The target is a TIL domain-containing protein from Panagrolaimus.

Target sequence: MKQLYIATVFLMLVFAAFSDAKCPSNEHLVTRLCCNKSCEVANLPKNKRCKWPCAKVAPQCHCNRTFFRHKNGNCVPKAQC

Starting nanobody, numbered sequentially along the chain: QVQLQESGGGLVQAGGSLRLSCAASGRTSSIFMIGWFRKAPGKEREFVAAIVRISGTIYYADSVKGRFAFSRDNAKNTVYLQMNSLKPEDTAVYYCVAMVVSRVYKYSYSYEDYWGQGTQVTVSS

Structure prediction before any mutation:
Amino acid sequence: MKQLYIATVFLMLVFAAFSDAKCPSNEHLVTRLCCNKSCEVANLPKNKRCKWPCAKVAPQCHCNRTFFRHKNGNCVPKAQC
Amino acid sequence: QVQLQESGGGLVQAGGSLRLSCAASGRTSSIFMIGWFRKAPGKEREFVAAIVRISGTIYYADSVKGRFAFSRDNAKNTVYLQMNSLKPEDTAVYYCVAMVVSRVYKYSYSYEDYWGQGTQVTVSS
């Protein structure tokens, strides 16, 4: 049952709209999660990074193309992983 | 942070059935998706089936739709893969895999895959 999860995340997004809904630098808003963009997978070819099916998610910030989520929480270029 | 224990693999004749189990422990509330991948000799690892923990949405690879059925027991933190109408091409090491999510700030998340040790499934002709 997905309605409670969706409603809960939707409520948090409504409150965030009053503060600042923009994603940080090197990130953009998505509603589908298709690829792991962590530094862990940065050295893999793109076709090997995107092995999970795309899943619907509540709106969230995802690293831009060619950027990867570092352990410190920032989206960084591959070389900085 | 998350430990995965597979069981239920084995040898079976074509047309037969097996049921795989994967018990998750540790920080299981951090699991976004959990499911199964497989690695056959000479082939790359491929997605088989998974569930989104919160929504309950289940995904299957096209090659197994209608033959495999995913289920879970939340009380035991365990997911199952019922494999029916097995074919020799289903022969592989099957891995339980969890995509773990951590919040890094407000709307940004980090994802990491945790893999079990794998269980061999062999389907003889």

All structures and binding effects described here are computed predictions, not measurements.

## Trial 1: M99R

Q: Would the M99R variant be expected to bind less well than the reference, the best design so far (here the starting nanobody)?

A: No, about as well. Methionine 99 in CDR3 lies against the target's W52, and arginine keeps that contact, probably through the hydrocarbon part of its side chain. Its charge finds no partner. The reference stays.

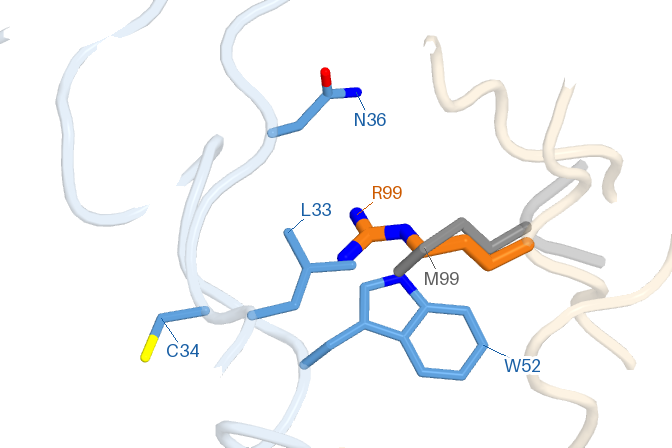
M99R near target L33, C34, N36 and W52, with the old side chain gray, the new one orange and target residues blue. In every panel, a dashed line is a polar contact in that particular model; some don't hold up in repeat predictions, and the text doesn't count them.

## Trial 2: F32Y/V104A

Q: Hypothetically, would F32Y/V104A make binding worse or better?

A: Far worse, by prediction, and the pair is dropped. In the reference, F32 in CDR1 rests on the target's hydrophobic L33, A55 and V57, while V104 in CDR3 meets target R69 and G73. The variant has no reliable bound structure. A hydroxyl may suit the first patch poorly, or alanine may be too small for the second; either substitution could be responsible.

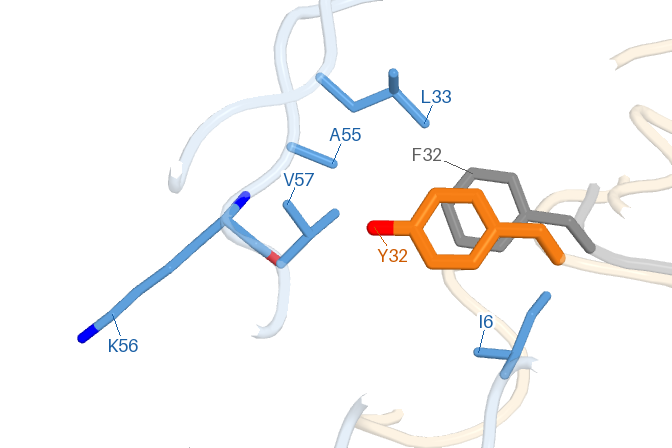
F32Y with target I6, L33, A55, K56 and V57.

## Trial 3: D113G

Q: Should I prioritize D113G when choosing which binders to make?

A: No, predicted binding falls sharply. D113 in CDR3 both touches and hydrogen-bonds to the target's W52, and with glycine the complex cannot be modelled with confidence. Losing the side chain probably removes an anchor and may also loosen the loop. The reference keeps D113.

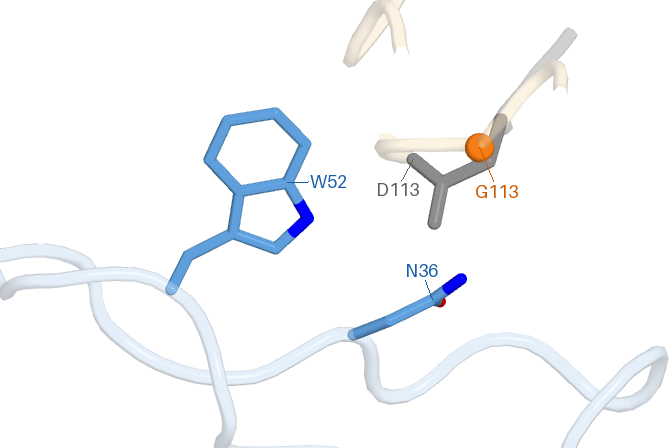
D113G with target N36 and W52.

## Trial 4: S55E

Q: Would the S55E variant be predicted to bind less well than the reference?

A: No, about as well. S55 in CDR2 has no lasting contact with the target. Glutamate only grazes the target's K56, forming no salt bridge despite the opposite charges, and is not kept.

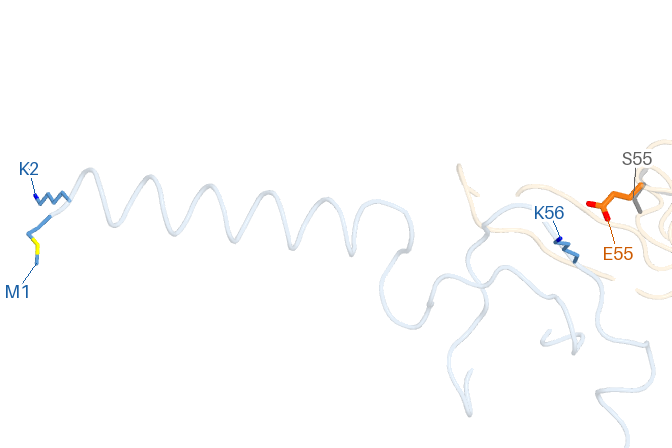
S55E with target M1, K2 and K56.

## Trial 5: Y107W

Q: In principle, would Y107W weaken or strengthen binding?

A: Neither, as modelled. This CDR3 residue forms a backbone-to-backbone hydrogen bond with C61 in a target strand, and either side chain preserves it. The larger tryptophan also reaches target A21, to no evident benefit. The reference is unchanged.

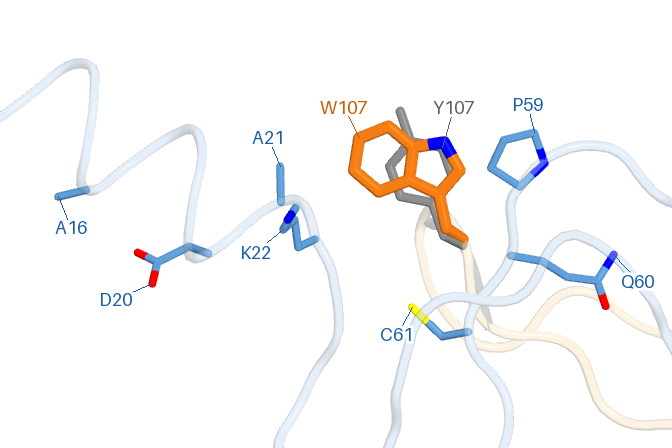
Y107W with target A16, D20, A21, K22, P59, Q60 and C61.

## Trial 6: Y105R

Q: Does Y105R deserve priority among the binders to make?

A: Yes, predicted binding rises. Tyrosine 105 in CDR3 simply leans on the target's P24. Arginine keeps that contact, forms a salt bridge with target E27, and hydrogen-bonds to target N74 and the backbone of G73. These polar links apparently outweigh its closeness to the target's positive R69 and a lost contact between binder M33 and target P53. This variant becomes the reference.

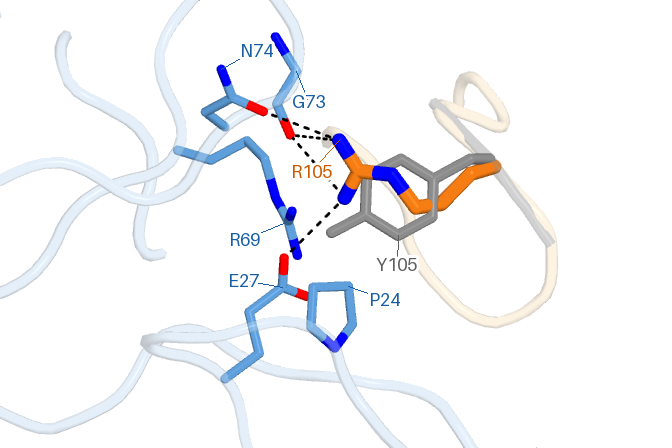
Y105R with target P24, E27, R69, G73 and N74.

## Trial 7: M99L

Q: Would the M99L variant be expected to bind less well than the reference?

A: No, it is predicted to bind better. Like methionine, leucine sits against the target's W52, but its branched, less flexible shape may seat the surrounding residues better. Binder D113 gives up its close packing with that tryptophan and gains a salt bridge to target K51. Binder M33 and V104 pick up contacts with target P53 and R69, respectively. M99L joins Y105R in the reference.

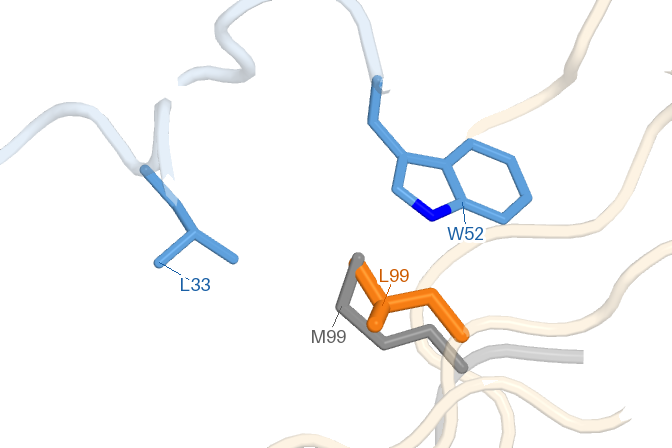
M99L with target L33 and W52.

## Trial 8: V52P/S108D

Q: Hypothetically, would V52P/S108D make binding worse or better?

A: Much worse, by prediction. In the reference, binder V52 in CDR2 just brushes target A55, and S108 in CDR3 hydrogen-bonds to target E27. No dependable binding arrangement emerges for the variant. Proline could distort CDR2, and aspartate could be repelled by E27, but their effects cannot be separated. Neither is kept.

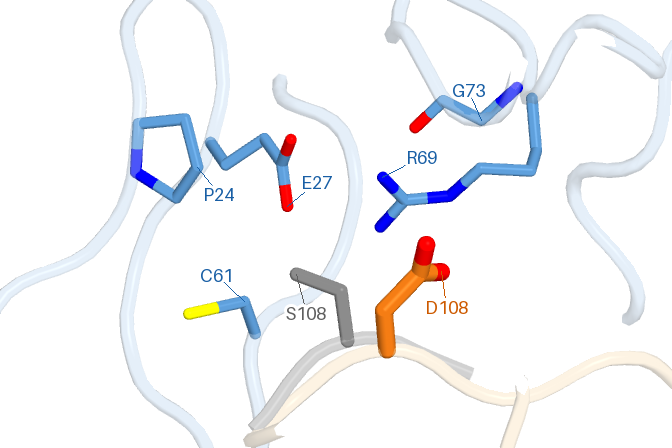
S108D with target P24, E27, C61, R69 and G73.

## Trial 9: E112Y

Q: Should I prioritize E112Y?

A: There is no particular reason to, as predicted binding is about the same. E112 in CDR3 sits near the target's E40, a pairing of like charges. Tyrosine removes it but makes only glancing contact with target N36 and E40, while binder Y59 loses a hydrogen bond to the backbone of target C54. The reference stays.

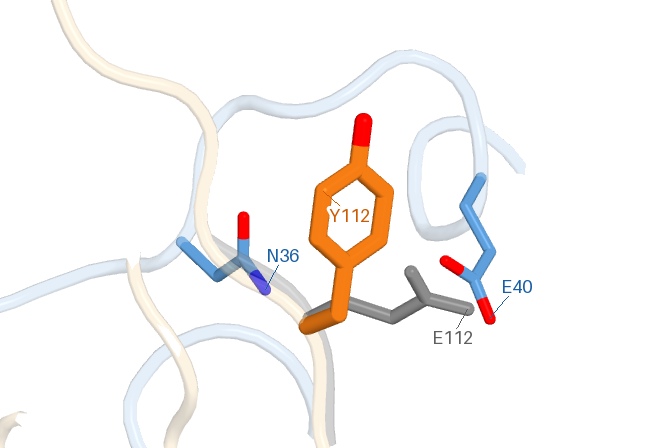
E112Y with target N36 and E40.

## Trial 10: S110N/E112Y

Q: Would the S110N/E112Y variant be expected to bind less well than the reference?

A: No, better binding is predicted. S110 in CDR3 hardly reaches the target's S38 and R69, whereas asparagine fits against both and hydrogen-bonds to the backbone of target H70. Tyrosine 112 now lies against target E40 in place of a like charge. Binder S108 switches its hydrogen bond from target E27 to R69, and binder M33 gains contact with target A55, though binder Y59 again loses its bond to C54.

Since E112Y alone makes little difference, the gain probably comes from N110, by itself or in cooperation with Y112. Both enter the reference.

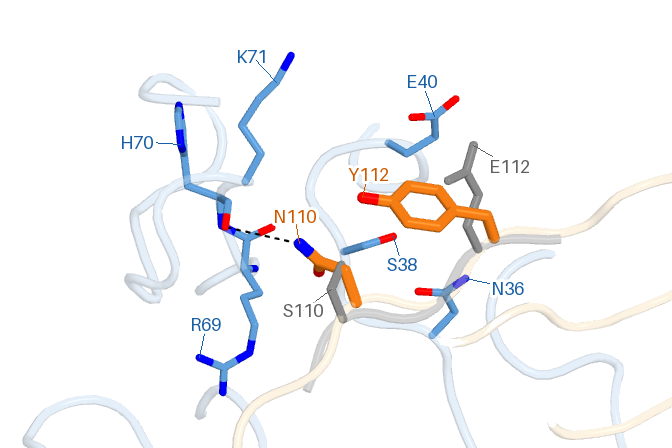
S110N/E112Y with target N36, S38, E40, R69, H70 and K71.

## Trial 11: S55D

Q: In principle, would S55D weaken or strengthen binding?

A: Neither, as modelled. Aspartate, like serine, makes no steady contact from this CDR2 position. Elsewhere, binder R105 loses both its salt bridge to target E27 and its unfavorable closeness to target R69, changes that may offset each other. The reference keeps S55.

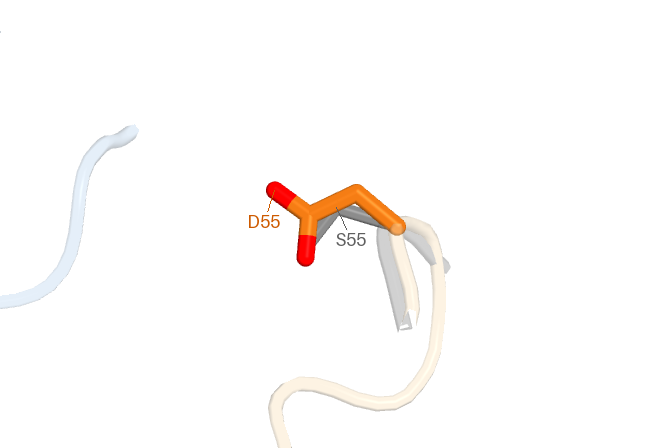
S55D, with no target residue close enough to be drawn.

## Trial 12: L99Y

Q: Does L99Y deserve priority among the binders to make?

A: Not particularly, since predicted binding holds level. Tyrosine preserves leucine's contact with the target's W52 and extends to target N36, while binder R105 again moves away from target E27 and R69. Position 99 seems to have room for a ring without profiting from it. Leucine stays.

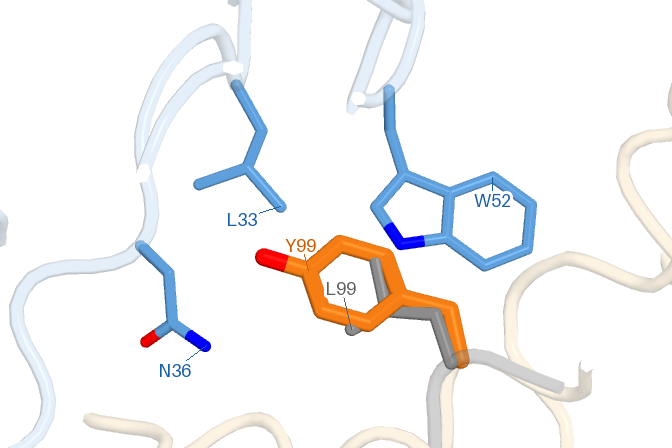
L99Y with target L33, N36 and W52.

## Trial 13: Y109T

Q: Would the Y109T variant be predicted to bind less well than the reference?

A: Yes, far less well. Y109 in CDR3 lies against the target's Q60, and its backbone hydrogen-bonds to target R69. The shorter threonine only skims both, and neighboring binder S108 loses its packing against R69. The ring may hold this stretch of the loop in place against the target's strands. Y109 is retained.

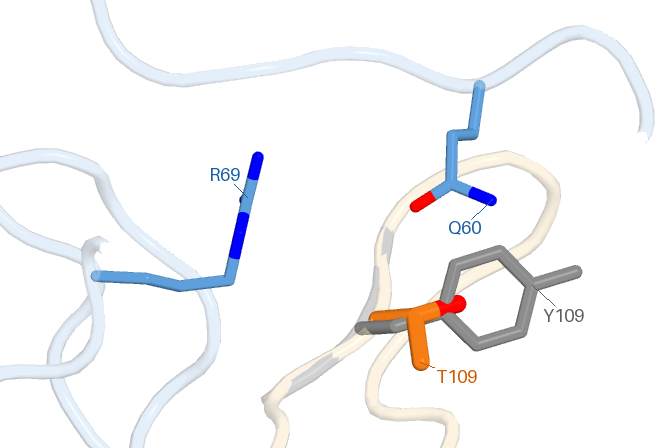
Y109T with target Q60 and R69.

## Trial 14: Y112D

Q: Hypothetically, would Y112D make binding worse or better?

A: Worse, by prediction. Aspartate replaces tyrosine's contact with the target's E40 with a nearby like charge. Binder S108 swings from target R69 back to E27, and binder N110 loses its contact with target S38. Exchanging glutamate for tyrosine here is neutral in trial 9, so the cost probably reflects disruption of the arrangement around N110 as well as repulsion. The reference keeps Y112.

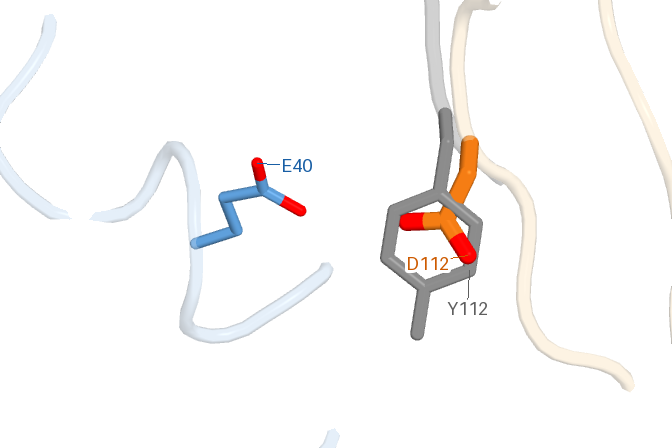
Y112D with target E40.

## Trial 15: V52S/Y111F

Q: Should I prioritize V52S/Y111F?

A: No, predicted binding falls. Serine at binder position 52 loses valine's faint touch on target A55. In CDR3, phenylalanine 111 keeps tyrosine's contact with target L33 and its backbone hydrogen bonds to target N36 and S38, but lacks the hydroxyl that bonds to target Q60. That missing bond is a plausible cause, although V52S may contribute. Neither is carried forward.

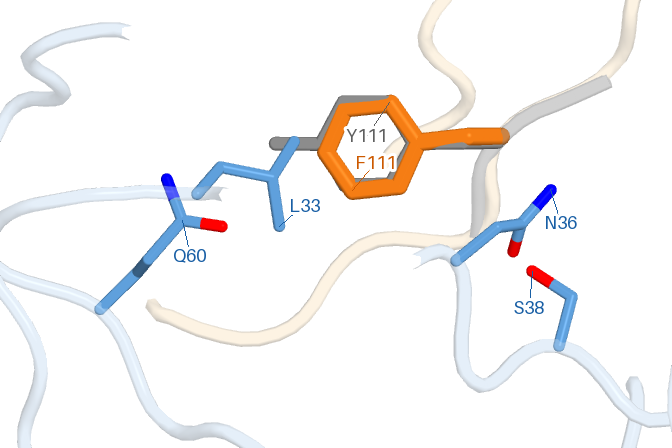
Y111F with target L33, N36, S38 and Q60.

## Trial 16: S108L

Q: Would the S108L variant be expected to bind less well than the reference?

A: Yes, much less well. Leucine still touches the target's R69 but cannot make serine's hydrogen bond to it. Its bulk also appears to shift the interface: binder F32 loses target L33, V104 loses target G73, and R105 loses its salt bridge to target E27. New contacts from binder Y107 to target L29 and P59, and a restored bond from binder Y59 to target C54, do not compensate. S108 stays.

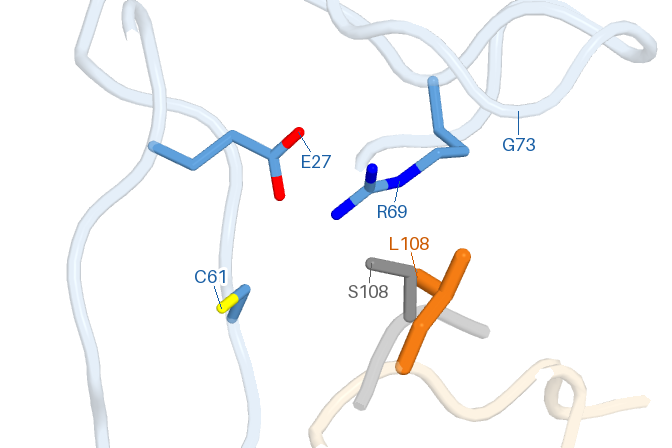
S108L with target E27, C61, R69 and G73.

## The best design

The best design overall carries M99L/Y105R/S110N/E112Y. It has a confidently modelled interface and is predicted to bind far better than the starting nanobody.

Final sequence: QVQLQESGGGLVQAGGSLRLSCAASGRTSSIFMIGWFRKAPGKEREFVAAIVRISGTIYYADSVKGRFAFSRDNAKNTVYLQMNSLKPEDTAVYYCVALVVSRVRKYSYNYYDYWGQGTQVTVSS

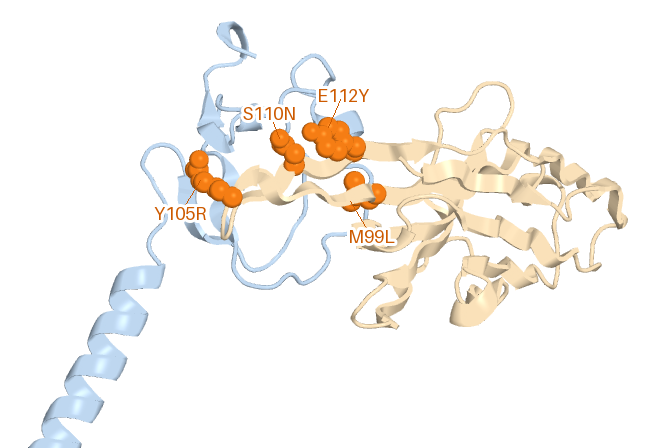
The whole final complex, with the target pale blue, the binder pale orange and the side chains that differ from the start as orange spheres.

## What this target wants

The predictions favor a largely hydrophobic cradle for the target's loop residues W52 and P53, built from binder M33, F37, F47, A50, Y59, V97 and L99, with F32 covering target L33, A55 and V57. Leucine improves on methionine at binder position 99, and tyrosine does about as well as leucine. Beside this patch, binder D113 supplies an acidic side chain that bonds to target W52 and K51.

Along the target's strands and adjoining loops, the predictions favor well-placed polar groups and aromatic rings in CDR3. That means arginine at 105 to reach target G73, N74 and E27, a small hydrogen-bonding serine at 108, and tyrosine at 109 against target Q60. They also favor asparagine at 110 together with tyrosine at 112, and probably the hydroxyl of Y111. Binder positions 55 and 107 tolerate the substitutions tried without rewarding them.

The changes to avoid, by prediction, are removing the side chain of D113, shrinking Y109 to threonine, putting bulky leucine at 108, and placing aspartate at 112 beside target E40. F32Y/V104A, V52P/S108D and V52S/Y111F are also disfavored, though only as pairs, since none of those substitutions is tested alone.